# Fitting a helical minibinder to a DUF484 domain

How do you cover a greasy helical surface that has charges scattered through it? The target, a DUF484 domain-containing protein from Cereibacter changlensis, mixes leucines and isoleucines with arginines and glutamates, so a binder must reconcile packing with electrostatics. All structures and binding effects here are computed, with none measured in a laboratory.

Target sequence: MQDNEEIRDRLRSTLGEIPTALLPLIERHQDNLRLLVETLNRAGHPPDVVRESVRDLMAAHENDILAALDGMESK

Starting binder, 90 residues in three helices: MTVDEIRRELGPFRAAQEFIIEALIDGGGSRESAERAIEAILDYAEEKIKEYREKGDEESRRKAFIWKAVGIALAYSLLRLLELLSESNQ

A model of the two together, with the target as the first chain:
């Protein structure tokens, strides 16, 4: 079975280091994903609820990242 | 706006998200196919960064930086999702 470490290494070598300005957002998102999955597993696994909740969290993260980058642009 | 332009090109990341959801939440795919989706996203991001760096003007260099940052953030998110859901679906 392939190791996630190989994917993580390729991510780092291809895309580089995480920009410092984004670290709080990324760390918060990592924690939010963990908490979401753990909470839904504890309450049972209605797939529709899990699927929609994950989609919502990922969409919110995408918007947060793009908003942060837009704020870093001088325009 | 450069950010809005990047937003319109995030379809492959959303497609990878759907593969991971189908593979690990719905049970219709495999961990290996989800891993391949993440690798395809890394390929896609690399091509976009190279495209903008080769243009060489300042606006294209800003797009390359934004693509790099977006690619990093979203790729880590997808990898995290894969890790969490693989552990849950045992």
């Amino acid at each position: 079975m392939q190791d996630n470490e190989e994917i993580r290494d390729r991510l780092r070598s291809t895309l580089g280091e995480i920009p410092t300005a984004l670290l709080p957002l990324i760390e918060r998102h990592q924690d939010n994903l963990r908490l979401l999955v753990e909470t839904l597993n504890r309450a049972g696994h209605p797939p529709d609820v899990v699927r929609e909740s994950v989609r919502d969290l990922m969409a919110a993260h995408e918007n947060d990242i793009l908003a942060a980058l837009d704020g870093m642009e001088s325009k | 706006m450069t950010v809005d332009e990047i937003r319109r090109e995030l379809g492959p990341f959303r497609a990878a998200q759907e593969f991971i959801i189908e593979a690990l939440i719905d049970g219709g795919g495999s961990r290996e196919s989800a891993e391949r989706a993440i690798e395809a996203i890394l390929d896609y991001a690399e091509e976009k960064i190279k495209e903008y760096r080769e243009k060489g003007d300042e606006e294209s260099r800003r797009k390359a930086f934004i693509w790099k940052a977006v690619g990093i953030a979203l790729a880590y998110s997808l990898l995290r999702l894969l890790e969490l859901l693989s552990e849950s679906n045992q």

Each mutant is compared with the parent, the best design so far.

## Glu14, Val39, Lys79

With glutamate in place of Arg14, valine in place of Glu39 and lysine in place of Leu79, predicted association deteriorates sharply. Position 14 loses its salt bridge to target Glu62. Lys79 puts a positive charge beside target Arg8, where leucine packed. Either could be costly, and the parent stays.

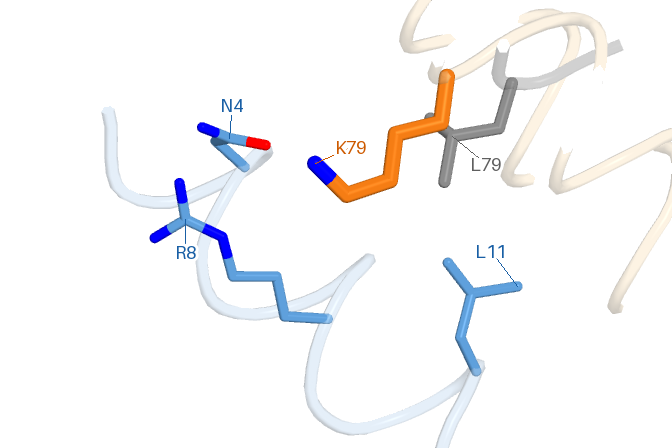
Lysine (orange) in place of Leu79 (gray, old binder overlaid on the new pose), with target Asn4, Arg8 and Leu11 (blue). Only one of the repeated predictions is pictured each time, with dashes for its possible hydrogen bonds; the discussion ignores those that don't recur across predictions.

## Lys3, Asn46, Glu79

Here's what lysine in place of Val3, asparagine in place of Glu46 and glutamate in place of Leu79 do: they lower predicted affinity. Lys3 gains a salt bridge to target Asp70, but Asn46 only grazes target Thr14. Glu79 lies against target Ile7 and Leu11, probably poor surroundings for a charge.

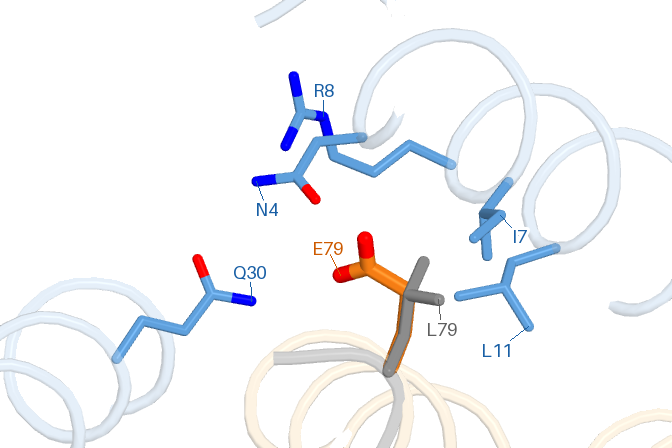
Glutamate in place of Leu79, with target Ile7, Arg8 and Leu11.

## Gln39, Gly73, Pro84

Prediction: glutamine in place of Glu39, glycine in place of Ala73 and proline in place of Leu84 greatly weaken binding. No reliable pose emerges. Ala73 had touched target Ile26 and Ile65, and Leu84 target Leu33, Arg34 and Val37. Glycine and proline may also destabilize the binder's third helix, which carries both positions.

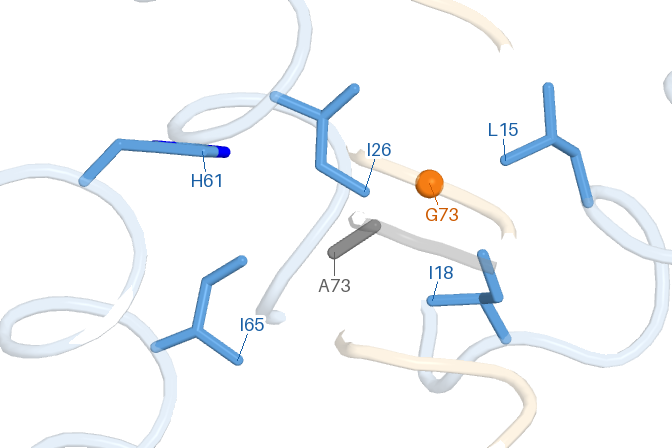
Glycine in place of Ala73, with target Ile26 and Ile65.

## Ile42, Tyr72, Leu88

With isoleucine in place of Leu42, tyrosine in place of Ile72 and leucine in place of Ser88, modelled association improves. Ile42 keeps target Arg10 and Leu11, while Tyr72 spans target Thr14 and Ile18. Leu88 trades a hydrogen bond to target Asn41 for packing there and on Val37. Extra buried surface may explain the gain, and this mutant becomes the parent.

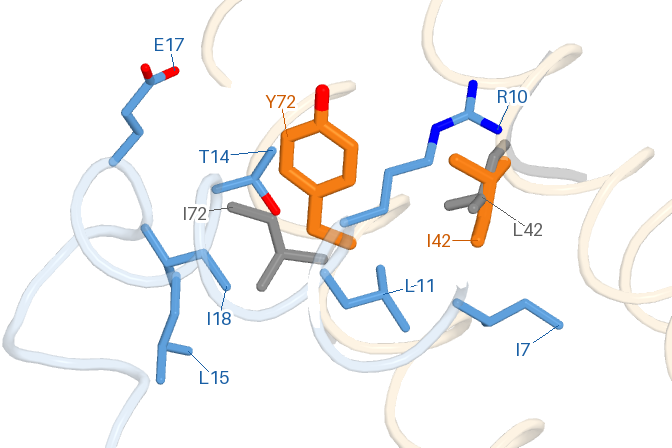
Tyrosine in place of Ile72 and isoleucine in place of Leu42, with target Arg10, Leu11, Thr14 and Ile18.

## Val10, Lys73, His79

Valine in place of Leu10, lysine in place of Ala73 and histidine in place of Leu79 lower predicted affinity drastically. The model cannot place this binder confidently. Leu10 had rested on target Glu62, and the other two faced hydrophobic patches that plausibly resist polar replacements.

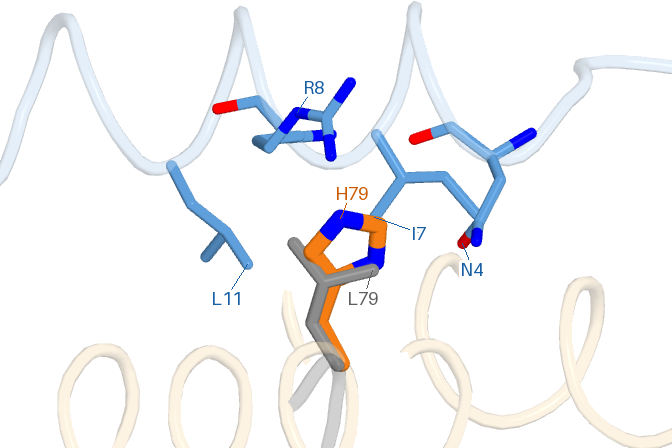
Histidine in place of Leu79, with target Ile7, Arg8 and Leu11.

## Tyr10, Leu65, Phe70

Prediction: tyrosine in place of Leu10, leucine in place of Phe65 and phenylalanine in place of Val70 strongly weaken binding. Leu65 retains target Pro19. Phe70 reaches target Glu62, which position 10 releases, and the binder's Val3 and Ala69 leave target Leu69. Two new rings may crowd this region.

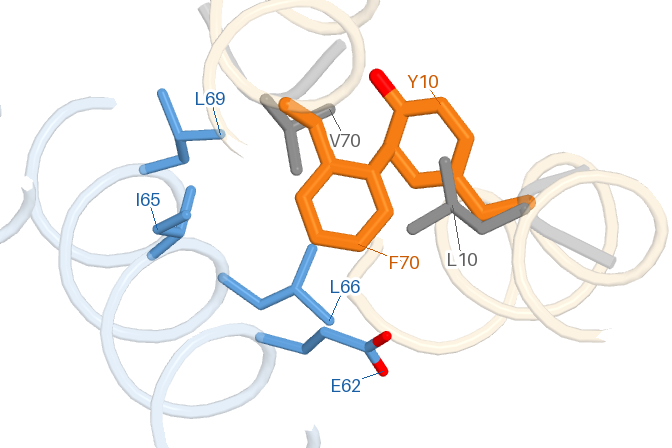
Phenylalanine in place of Val70 and tyrosine in place of Leu10, with target Glu62, Ile65 and Leu66.

## Gln35, Leu39, Leu76

With glutamine in place of Glu35, leucine in place of Glu39 and leucine in place of Tyr76, association is predicted to improve. Gln35 hydrogen-bonds to target Asn4 and the Gln2 backbone. Leu39 keeps target Ile7 and removes a likely repulsion with Glu6, while the smaller Leu76 still covers target Leu11. All three pass into the new parent.

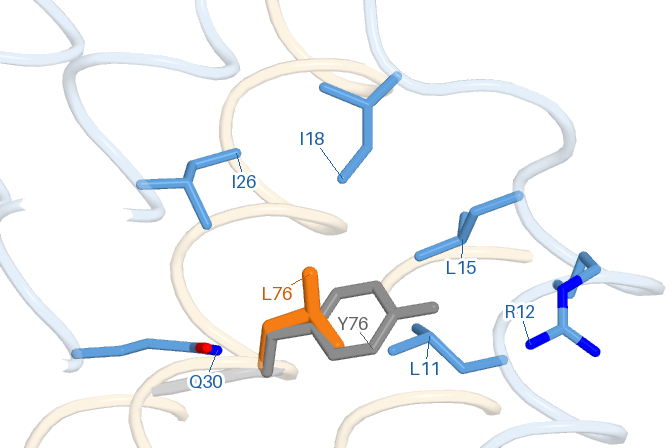
Leucine in place of Tyr76, with target Leu11 and Leu15.

## Val6, Arg68, Tyr74

Here's what valine in place of Ile6, arginine in place of Lys68 and tyrosine in place of Leu74 do: they leave expected affinity about unchanged. Position 6 has no steady contact either way. Arg68 hydrogen-bonds to the target's Leu15 backbone and Tyr74 to its Glu62, perhaps only replacing bonds to water. The parent stays.

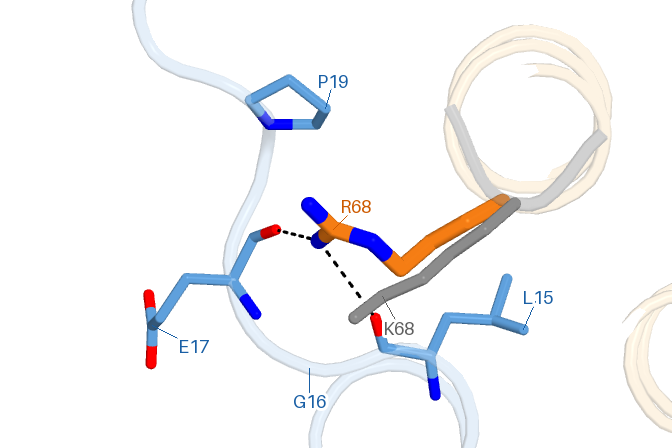
Arginine in place of Lys68, with target Leu15 and Gly16.

## Asn1, Asn18, Ala77

Prediction: asparagine in place of Met1, asparagine in place of Glu18 and alanine in place of Ser77 leave binding essentially as is. Position 1 remains peripheral. The salt bridge from position 18 to target Arg55 becomes a hydrogen bond, and Ala77 gives up serine's bond to target His29. Neither original interaction looks essential, though the parent is kept.

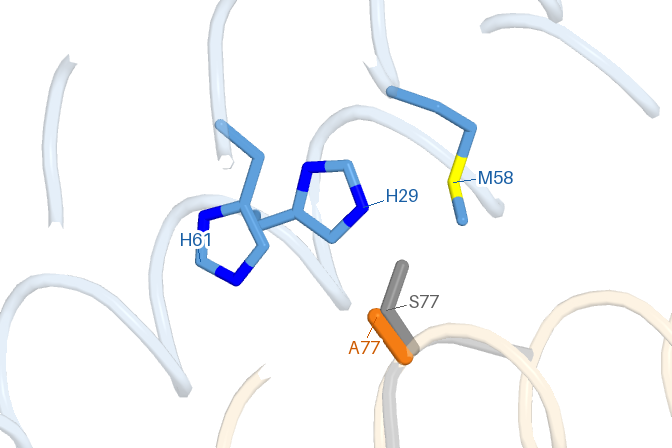
Alanine in place of Ser77, with target His29, Met58 and His61.

## Met45, Ala72, Tyr77

With methionine in place of Ala45, alanine in place of Tyr72 and tyrosine in place of Ser77, modelled association deteriorates. Position 45 shifts from target Leu15 to Thr14, and Tyr77 adds packing on target Leu33, Leu57 and Met58. Ala72, however, abandons the target's Gly16 to Ile18 loop, a loss that may outweigh those contacts.

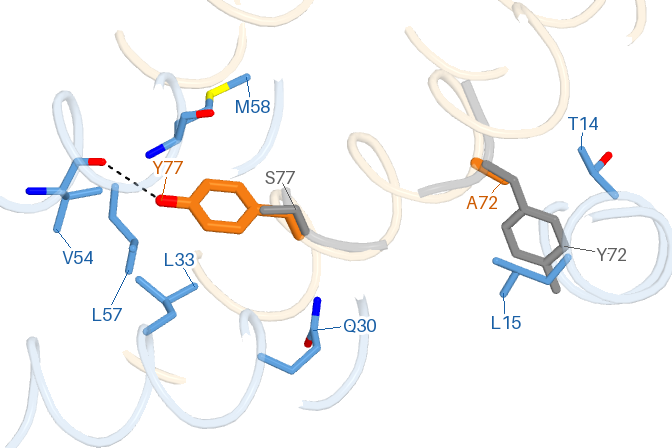
Tyrosine in place of Ser77 and alanine in place of Tyr72, with target Leu15, Leu33, Leu57 and Met58.

## Pro25, Arg32, Glu69

Proline in place of Ile25, arginine in place of Glu32 and glutamate in place of Ala69 reduce computed affinity. Pro25 hardly reaches target Pro47 and Arg51, and may distort the binder's first helix. Arg32 lets go of target Met1. Glu69 loses target Leu69 and sets a charge against nonpolar Pro19.

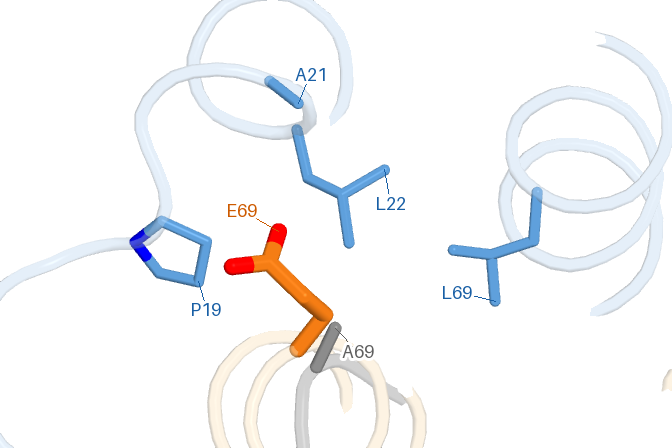
Glutamate in place of Ala69, with target Pro19 and Leu69.

## Val42, Asp49, Glu88

Prediction: valine in place of Ile42, aspartate in place of Ile49 and glutamate in place of Leu88 weaken binding severely. The shorter Val42 loses target Thr14, Asp49 makes no lasting contact, and Glu88 leaves target Val37 and Asn41. Reduced hydrophobic coverage is a plausible cause.

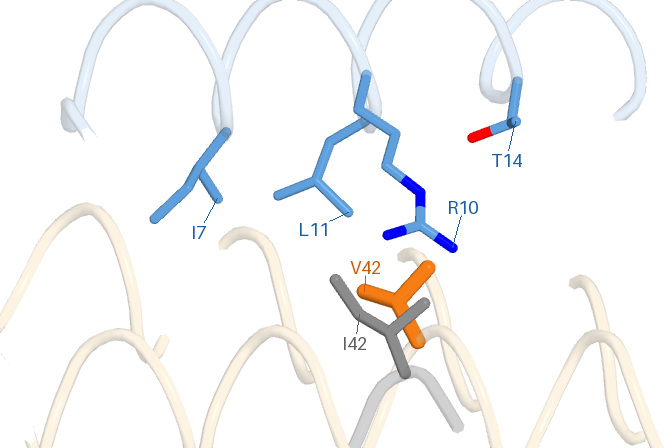
Valine in place of Ile42, with target Arg10, Leu11 and Thr14.

## Glu17, Asn35, Ile69

With glutamate in place of Gln17, asparagine in place of Gln35 and isoleucine in place of Ala69, predicted association declines. Glu17 keeps target Met58, Asn35 swaps bonds to target Gln2 and Asn4 for one to the Asp3 backbone, and Ile69 adds target Ile18. These contacts don't clearly explain the decline.

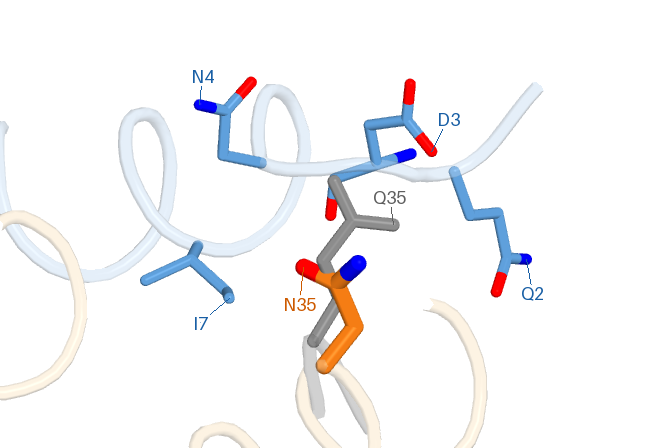
Asparagine in place of Gln35, with target Gln2, Asp3 and Asn4.

## Tyr74, Ile84, Tyr85

Here's what tyrosine in place of Leu74, isoleucine in place of Leu84 and tyrosine in place of Leu85 do: they raise predicted affinity. Tyr74 hydrogen-bonds to target Glu62, as it did earlier without net gain. Ile84 keeps target Leu33, Arg34 and Val37, and Tyr85 keeps Val37. A subtly better fit is possible, but the contacts single out no cause. This mutant becomes the parent.

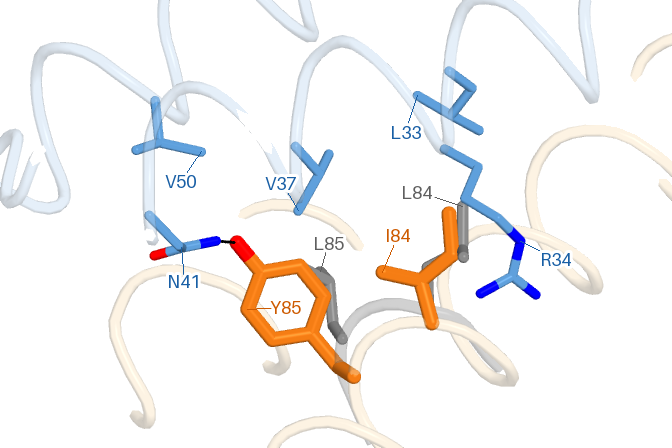
Isoleucine in place of Leu84 and tyrosine in place of Leu85, with target Leu33, Arg34 and Val37.

## Ile3, Val25, Met71

Prediction: isoleucine in place of Val3, valine in place of Ile25 and methionine in place of Gly71 weaken binding. Position 3 loses target Leu69, and the shorter Val25 loses target Val54. Met71 reaches target Thr14 while the binder's Ile42 leaves it, so that contact may be merely an exchange.

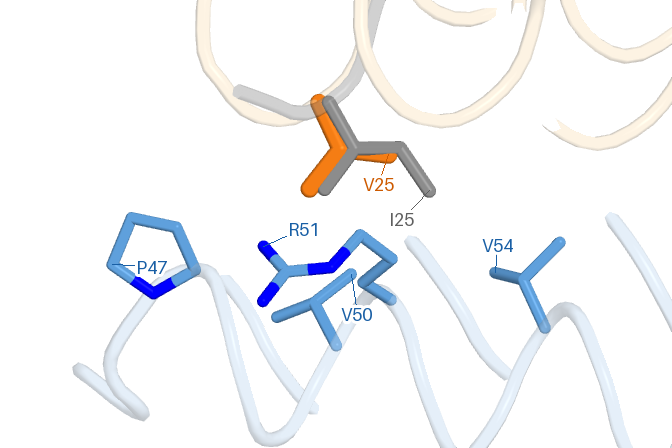
Valine in place of Ile25, with target Pro47, Val50, Arg51 and Val54.

## Ile3, Ile17, Phe72

With isoleucine in place of Val3, isoleucine in place of Gln17 and phenylalanine in place of Tyr72, modelled association deteriorates greatly. Ile3 again misses target Leu69, and Ile17 only brushes target Met58. Lacking a hydroxyl, Phe72 loses the hydrogen bond to the target's Gly16 backbone, along with packing on Glu17 and Pro19. That bond may help anchor the loop.

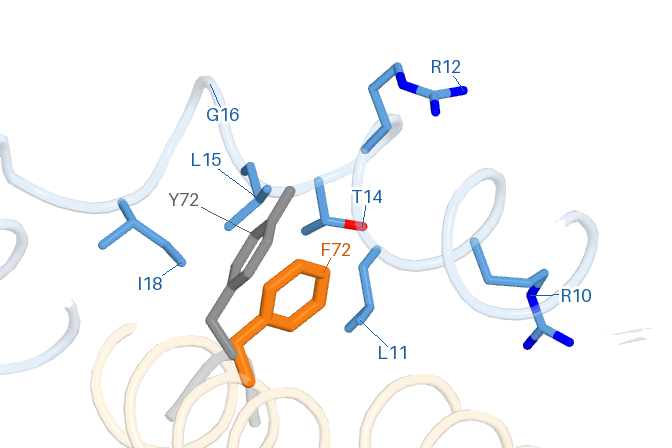
Phenylalanine in place of Tyr72, with target Leu15, Gly16 and Ile18.

## What this target wants

The best design is the parent that introduced Tyr74, Ile84 and Tyr85. It also carries Gln35, Leu39, Ile42, Tyr72, Leu76 and Leu88, and its predicted binding far exceeds the starting binder's, with a confidently modelled interface.

Final binder: MTVDEIRRELGPFRAAQEFIIEALIDGGGSRESAQRAILAIIDYAEEKIKEYREKGDEESRRKAFIWKAVGYAYALSLLRLLEIYSELNQ

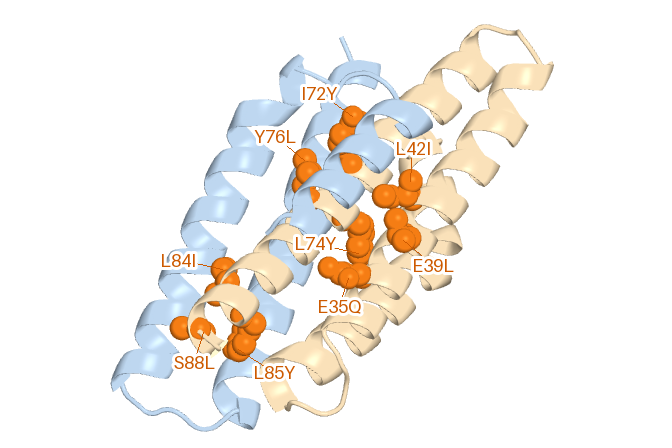
The final complex, with the target pale blue, the binder pale orange and mutated side chains as orange spheres.

Because mutations came in threes, each positional preference is an inference. The predictions favor a largely hydrophobic third helix: tyrosine at 72 for the target's Gly16 to Pro19 loop, alanine at 69 and 73, leucine at 76 and 79 for the target's Ile7 and Leu11 patch, and Ile84 and Tyr85 over target Val37.

On the other helices, they favor Val3 against target Leu66 and Leu69, Ile25 reaching target Val54, Ile42 spanning target Arg10 to Thr14, and uncharged residues at 35 and 39. The binder's Arg14 and Asp26 supply complementary charges for target Glu62 and Arg51.

The predictions argue against charges at 69, 73 or 79, proline within the binding helices, and trimming side chains that already reach a hydrophobic patch.